# A small helical binder on an SseB family protein

The surface covered by the binder was a largely helical, hydrophobic patch on an SseB family protein from Cyanobacteriota. All structures and binding outcomes described here were computed, not measured.

Target sequence: MANFDALARQARSTQVEAAVNELFFELFALETWCFLHDPETVEQPLILELSDGTSLLPAFTDAERAQRWAEQSDFYTPGFESPVMIISVTYCLMWIWGGGLAEADRVSSLCFNLDAENFLLPLEAIQQMTIELLPDRRAEETASHHPDGETASHRLWRCKGGITPTFLGSPKSLAELDSAKATGI

Starting binder, 66 residues: SRIKRILFEYVIELHKKNGVELTPELIERIRSTVENDPKEMINILMEYLKDITLEELTRVLYLIYQ

The predicted pose of the binder on its target:
């Protein structure tokens, strides 16, 4: 399992394209992303509307992080043993590309790992990565068998499509979330 | 165009792989979407397909956003 706290810290502190792309590569290497059940509509993920009117979707790189944050916050799902909603990355991407989050729920960003070193990814950044990075990875896997298999330069080549460090927002603090409310649909 | 034809054929193959009944109405909806609003194809996939891999999804997106 990649150390997402270190990756996020490195991407934020350096703002270097390579560090941001390494975070993205590891994020998309996961099979699933974790979310929280909305307390009123348990079949939907929890969405938070911040006091400035923007909405974000809390997400987590693993279930333990999601559970930890749920226990620390006032958000929970009545009647459930676990507040954690586990969804395949492929389905998450279809959901993002289908436009339901942006149109119906007015979500502009996913905020990963609110339990620790959180990082905010706008939906458009996720869409851009899907088009520019993942096709290059597929072509490479078909055509070549990695001579060194793990080089950072190989990942940099796959990320030459113009992913910029400015996609990462500032970490969300507990104070910003104090007035948030669940707005699930 | 050649890309639109490839997209149409690939989406049809994905529905067949998933065991979806390809009624004339669904086929025409897919064809019209390819010609007029390819981005809407994702909603068709979400409506009808239960199993799609990341590789399959990225191929569809690549064909849509050429």
């Amino acid at each position: 399992m990649a150390n997402f706290d270190a990756l996020a810290r490195q991407a934020r502190s350096t703002q270097v394209e390579a560090a941001v792309n390494e975070l993205f590569f590891e994020l998309f290497a996961l099979e699933t992303w974790c979310f929280l059940h909305d307390p009123e509509t348990v079949e939907q993920p929890l969405i938070l509307e911040l006091s400035d009117g923007t909405s974000l979707l809390p997400a987590f790189t693993d279930a333990e992080r999601a559970q930890r944050w749920a226990e620390q916050s006032d958000f929970y799902t009545p009647g459930f043993e676990s507040p954690v909603m586990i969804i395949s990355v492929t389905y998450c991407l279809m959901w993002i590309w289908g436009g339901g989050l942006a149109e119906a729920d007015r979500v502009s960003s996913l905020c990963f790992n609110l339990d620790a070193e959180n990082f905010l990814l706008p939906l458009e950044a996720i869409q851009q990565m899907t088009i520019e990075l993942l096709p290059d990875r597929r072509a490479e896997e078909t055509a070549s068998h990695h001579p060194d298999g793990e080089t950072a330069s190989h990942r940099l080549w796959r990320c030459k499509g113009g992913i910029t460090p400015t996609f990462l927002g500032s970490p969300k603090s507990l104070a910003e979330l104090d007035s948030a409310k669940a707005t699930g649909i | 165009s050649r890309i639109k034809r490839i997209l149409f054929e690939y989406v049809i193959e994905l529905h067949k792989k998933n065991g979806v009944e390809l009624t004339p109405e669904l086929i025409e909806r897919i064809r019209s979407t390819v010609e007029n609003d390819p981005k809407e194809m994702i909603n068709i996939l979400m409506e009808y397909l239960k199993d799609i891999t990341l590789e399959e999804l990225t191929r569809v997106l690549y064909l849509i956003y050429q």

At the start, the binder's third and fourth helices and the loop between them lay across the target's Thr90, Tyr91, Leu93, Met94, Trp95, Trp97 and Gly98, and reached its Leu134. Each trial mutated the working design, the best binder so far, and a variant's mutations were carried forward only if it was predicted to bind better.

## The third and fourth helices

Given threonine in place of Asn43 and leucine in place of Met46, the variant in trial 1 was expected to fall short of the starting design in binding. Met46 had rested on the target's Tyr91, Met94 and Trp95, while Asn43 only grazed its Gly98. The variant could not be placed reliably on the target. Branched leucine may have fitted that surface less well than flexible methionine, though the threonine could also have been responsible.

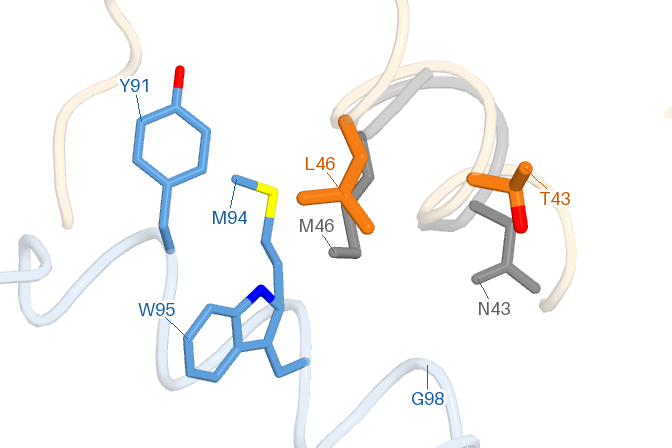
Leucine in place of Met46 and threonine in place of Asn43 near target Tyr91, Met94, Trp95 and Gly98, with old side chains gray, new ones orange and target residues blue. The close-ups each come from a single predicted structure, whose polar contacts are dashed; the discussion ignores those that don't recur across predictions.

Bearing valine in place of Thr58, the binder in trial 2 was predicted to bind more strongly, and it became the working design. Both side chains lay against the target's Leu134, but valine has a methyl where threonine has a hydroxyl, which probably suited this nonpolar neighbor. The binder also shifted, and its Glu55 gained a salt bridge to the target's Arg137.

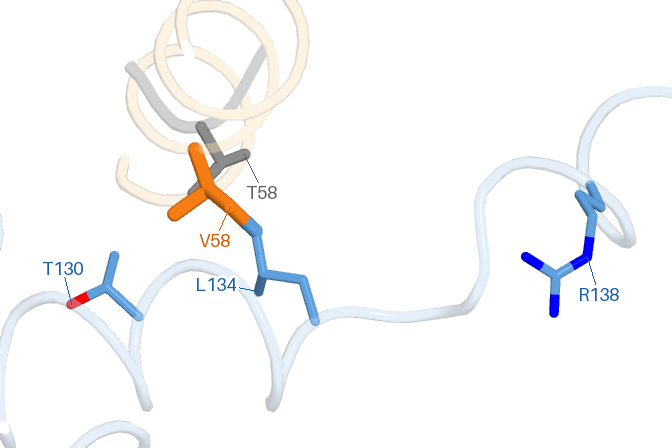
Valine in place of Thr58, beside target Thr130, Leu134 and Arg138.

In trial 3 the binder was altered by valine in place of both Ile52 and Leu57. Its predicted grip on the target loosened. Ile52 had touched the target's Met94, and Leu57 had sat against its Thr90, Leu93 and Met94. No dependable binding arrangement emerged, perhaps because the shorter side chains left Met94 poorly covered.

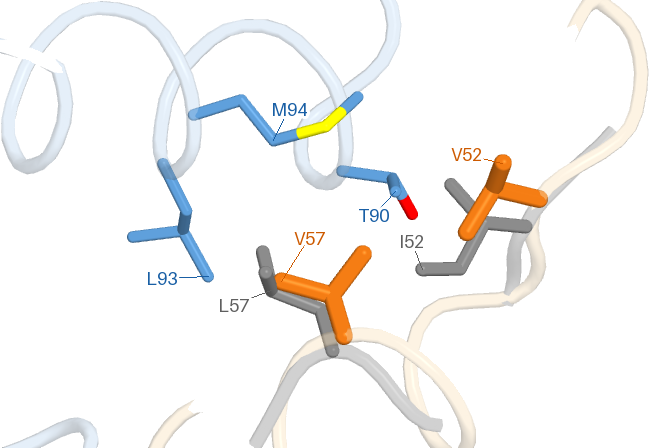
Valine in place of Ile52 and Leu57, with target Thr90, Leu93 and Met94.

With leucine in place of Glu55 and tryptophan in place of Tyr62, computed binding in trial 4 came out weaker than for the working design. Leu55 lay against the target's Arg138 but could not keep the salt bridge to its Arg137. Tyr62 had only brushed the target, whereas Trp62 hydrogen-bonded to the backbone of target Ile131 and leaned on Pro135. Those additions may not have repaid the lost charge pair.

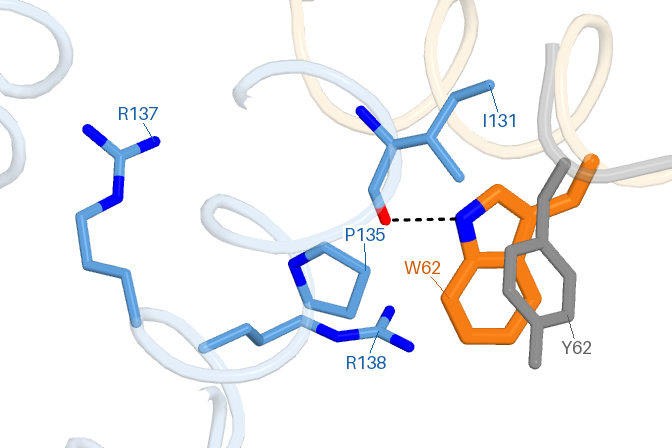
Tryptophan in place of Tyr62, near target Ile131, Pro135, Arg137 and Arg138.

Given histidine in place of Leu61, the variant in trial 5 was expected to bind less well than the working design. Histidine kept leucine's contact with the target's Trp97 and also reached its Gln127, but the binder moved. Its Asn43 and Leu57 picked up target Gly98 and Trp97, respectively, while Met46 lost Trp95 and Tyr65 lost Trp97. A flat, polar ring was probably a poorer partner for this tryptophan than leucine.

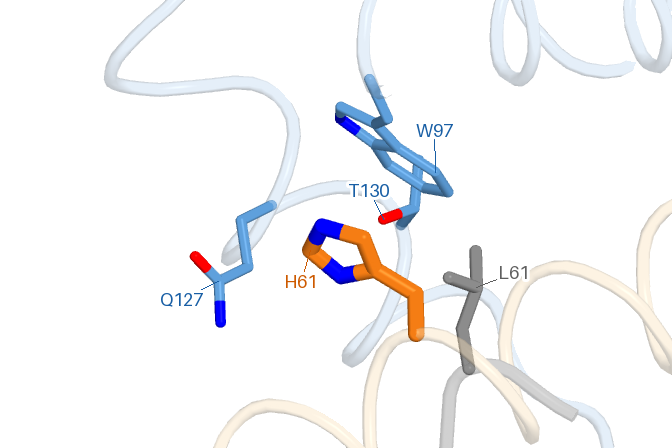
Histidine in place of Leu61, with target Trp97, Gln127 and Thr130.

## The connecting loop and its flanks

Bearing isoleucine in place of Lys50 and arginine in place of Leu54, the binder in trial 6 was predicted to bind far more strongly, and both mutations were kept. Position 50 made no lasting target contact before or after. Leu54 had hydrogen-bonded through its backbone to the target's Thr90. Arg54 instead bonded to the backbone of target Phe28 and lay along Val89, Leu93 and Leu134, while the binder's Glu55 lost its salt bridge. Arginine's long hydrocarbon stem and hydrogen-donating tip offered a plausible explanation, although an indirect effect of Ile50 could not be excluded.

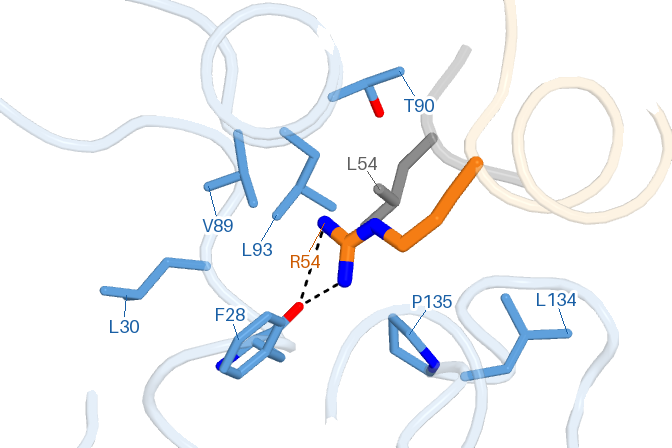
Arginine in place of Leu54, among target Phe28, Val89, Thr90, Leu93 and Leu134.

Trial 7 altered the binder with asparagine in place of Asp37, methionine in place of Ile52 and leucine in place of Arg54. Its modelled hold on the target slackened. Position 37 remained without a steady contact, and Met52 stayed on the target's Met94 while adding a backbone hydrogen bond to its Thr90. Leu54 lost arginine's bond to target Phe28 and only skimmed the surface, making it the likeliest contributor.

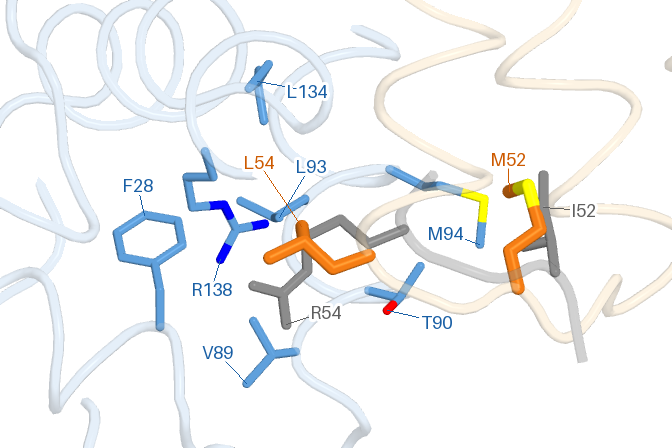
Leucine in place of Arg54 and methionine in place of Ile52, near target Phe28, Thr90, Leu93 and Met94.

With valine in place of Ile42, tyrosine in place of Met46 and histidine in place of Arg54, predicted binding in trial 8 came out far weaker. Ile42 had covered the target's Met94 and Gly98, Met46 its Tyr91, Met94 and Trp95, and Arg54 had reached its Phe28. The variant found no convincing position. With size and shape changed at each site, no single mutation could be blamed.

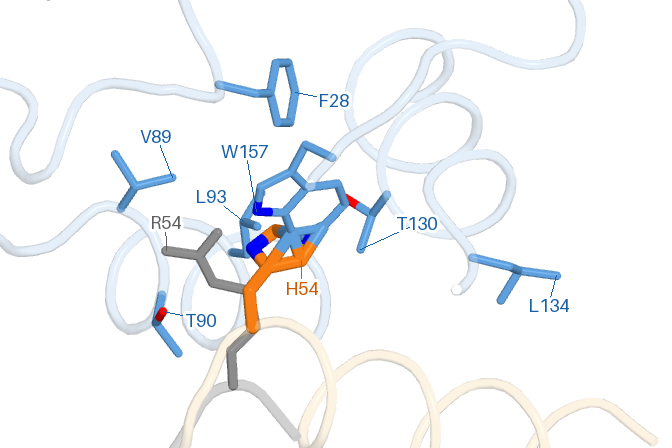
Histidine in place of Arg54, with target Phe28, Val89, Leu93 and Leu134.

Given methionine in place of Leu45, isoleucine in place of Leu49 and lysine in place of Tyr62, the variant in trial 9 was expected to surpass the working design in binding, and so replaced it. Met45 settled onto the target's Met94, which leucine had hardly reached. Ile49 now brushed target Tyr91 and Met94, and Lys62 brushed Ile131, where neither predecessor had held a contact. The binder's Asn43 also came to rest on target Gly98. Fuller coverage of Met94 may have helped, but the contributions could not be separated.

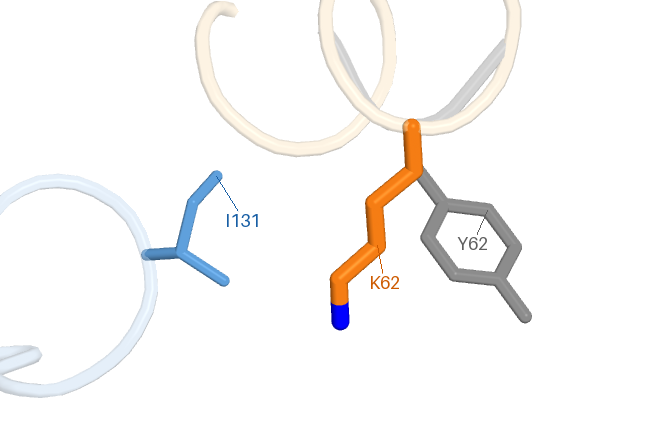
Lysine in place of Tyr62, beside target Ile131.

Bearing phenylalanine in place of Thr53 and isoleucine in place of Leu61, the binder in trial 10 was predicted to bind far less strongly. Thr53 had been in faint contact with the target's Thr90, and Leu61 had lain against its Trp97 and Ile131. The variant's placement was uncertain. Isoleucine branches closer to the backbone and may have fitted badly, or the bulky phenylalanine may have disturbed the loop.

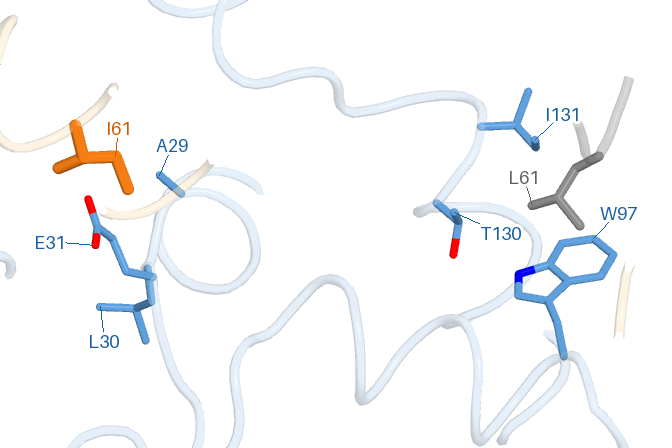
Isoleucine in place of Leu61, with the variant overlaid on the earlier design's position near target Trp97, Thr130 and Ile131.

In trial 11 the binder received glutamate in place of Met46, glutamine in place of Ile49 and isoleucine in place of Arg54. Its computed grip loosened sharply. Glu46 kept contact with the target's Tyr91 but lost Met94, Trp95 and the backbone hydrogen bond to Tyr91, and Gln49 had no stable contact. In the working design, Arg54 now rested on target Phe28 and Pro135 and bonded to the backbones of Thr130 and Leu133; Ile54 merely lay against Leu134. The binder's Val58 also moved from target Thr130 to Pro135. Putting charge on a hydrophobic surface and removing arginine's bonds could both have been costly.

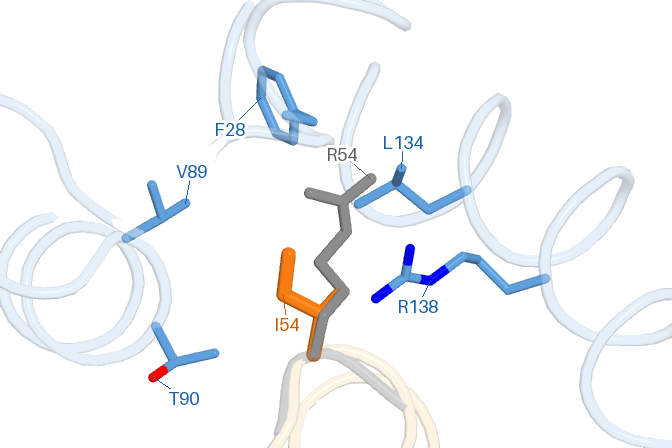
Isoleucine in place of Arg54, with the old binder overlaid on the new position near target Phe28, Thr90 and Leu134.

## The surface around target Met94 and its rim

With tyrosine in place of Leu57, modelled binding in trial 12 came out far weaker than for the working design. Leucine had nestled against the target's Thr90, Leu93 and Met94, and the variant had no reliable fit. The space was probably too tight for a rigid aromatic ring.

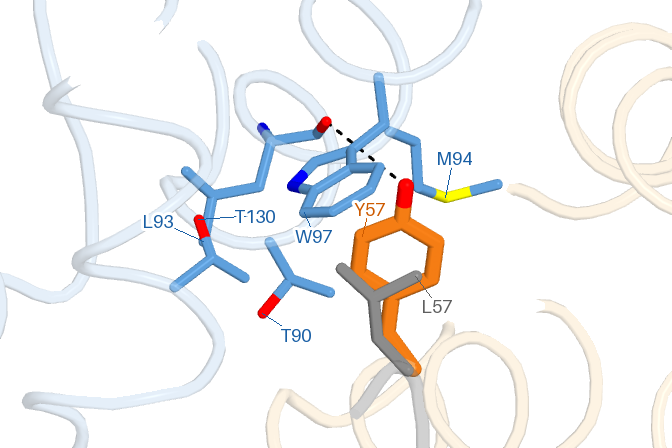
Tyrosine in place of Leu57, with target Thr90, Leu93, Met94 and Trp97.

Given aspartate in place of Ile42, the variant in trial 13 was expected to fall far short in binding. Isoleucine had covered the target's Met94, Trp97 and Gly98, and no trustworthy arrangement was found with aspartate. A short, charged side chain would give up that nonpolar packing and be costly to bury.

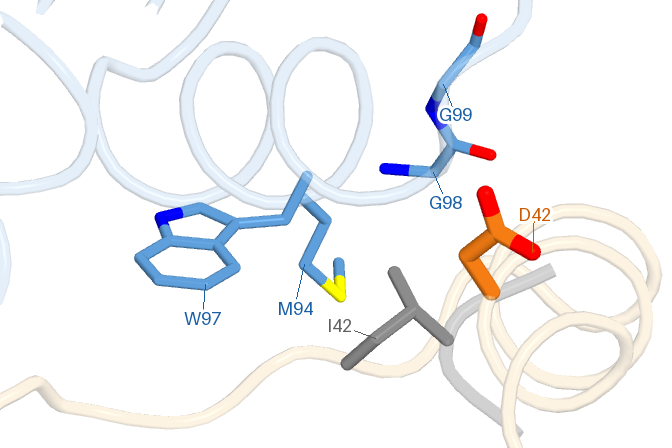
Aspartate in place of Ile42, with the variant overlaid on the earlier design's position near target Met94, Trp97 and Gly98.

Bearing asparagine in place of Met45 and leucine in place of Arg54, the binder in trial 14 was predicted to bind much less strongly. Asn45 scarcely reached the target's Met94. Leu54 lay on target Thr90 and Leu134, without arginine's hydrogen bonds. The binder's Met46 lost its backbone bond to target Tyr91, while Ile52 gained one to Thr90 and Lys62 settled on Ile131. These gains apparently did not offset the losses.

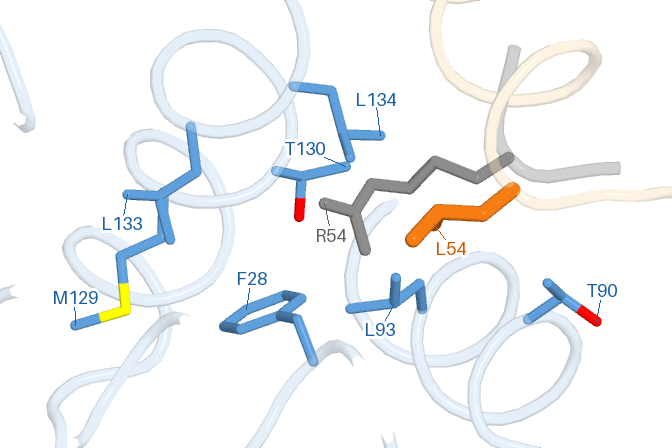
Leucine in place of Arg54, near target Phe28, Thr90, Thr130, Leu133 and Leu134.

Trial 15 altered the binder with lysine in place of Leu57. Its predicted hold weakened greatly, and no credible placement emerged. Lysine would bring a charge to where leucine had met the target's Thr90, Leu93 and Met94. Together with the tyrosine result, this suggested a site sensitive to both shape and polarity.

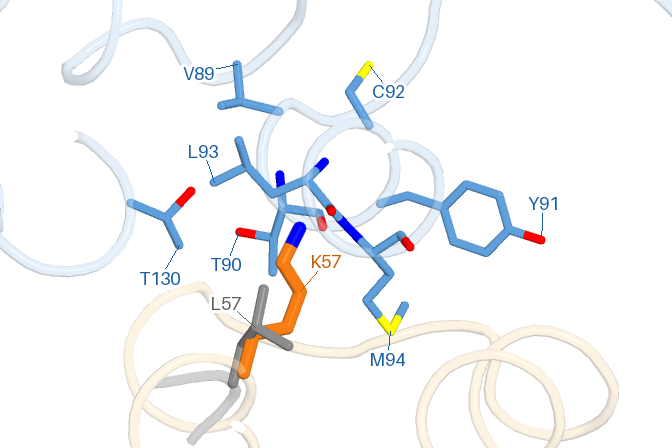
Lysine in place of Leu57, with the variant overlaid on the earlier design's position near target Thr90, Leu93 and Met94.

With aspartate in place of Ile42 and tryptophan in place of Leu57, computed binding in trial 16 came out far weaker. Both original side chains had pressed on the target's Met94, and the variant could not be positioned with confidence. Aspartate had been very damaging alone, so tryptophan's own effect remained unknown.

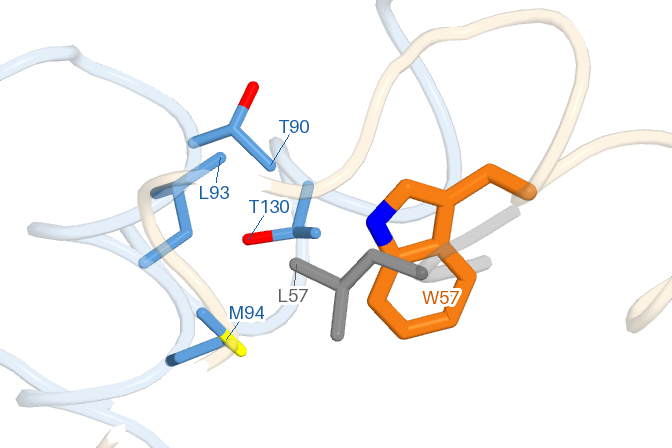
Tryptophan in place of Leu57, with the variant overlaid on the earlier design's position near target Thr90, Leu93 and Met94.

Given phenylalanine in place of Met46 and glutamate in place of Arg54, the variant in trial 17 was expected to bind far less well. Phe46 still covered the target's Tyr91, Met94 and Trp95, but the backbone bond to Tyr91 was gone. Glu54 lay on target Thr90 and Leu134; its carboxylate could not donate hydrogen bonds as arginine had, a likely part of the loss. The binder's Leu57 also left target Met94, Val58 moved from Thr130 to Leu134, and Ile52 gained a backbone bond to Thr90.

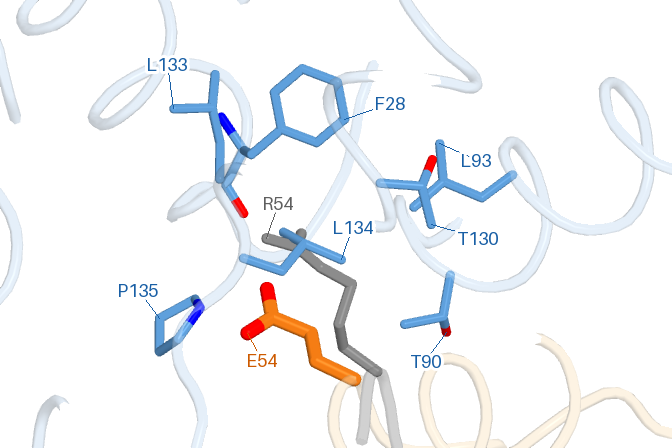
Glutamate in place of Arg54, with target Phe28, Thr90, Thr130, Leu133 and Leu134.

## The whole interface

The best design came from trial 9 and carried Met45, Ile49, Ile50, Arg54, Val58 and Lys62. It was predicted to bind far better than the start, with a confidently modelled interface.

Final binder: SRIKRILFEYVIELHKKNGVELTPELIERIRSTVENDPKEMINIMMEYIIDITREELVRVLKLIYQ

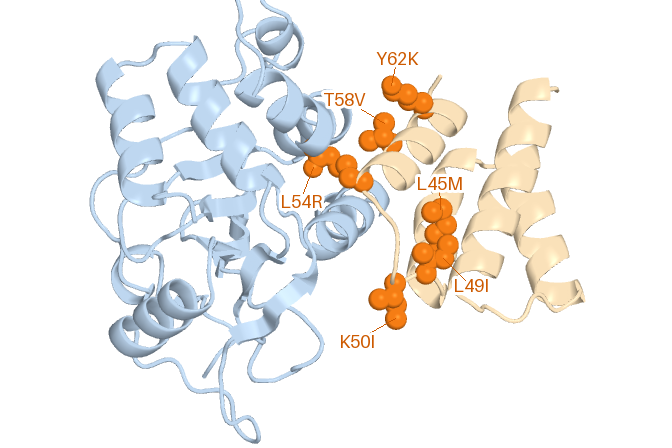
The final complex, with the target pale blue, the binder pale orange and side chains that differ from the start shown as orange spheres.

For this target, the predictions favored nonpolar side chains around its Met94, supplied by the binder's Ile42, Met45, Met46, Ile52 and Leu57, with Leu61 and Tyr65 against its Trp97. Valine was preferred to threonine at binder position 58, finally resting on target Thr130. At the edge of the patch they favored a long hydrogen-bond donor, Arg54, reaching the target's backbone at Thr130 and Leu133. Every variant that replaced this arginine or Met46 was predicted to bind worse, although those changes always came with other mutations.

The clearest things to avoid, each tested alone, were aspartate at binder position 42, lysine or tyrosine at 57, and histidine at 61. A salt bridge from the binder's Glu55 appeared dispensable, since that residue ended near the target's like-charged Asp136. Overall, the predictions favored a closely fitted hydrophobic center, with hydrogen bonds to the target's backbone around it.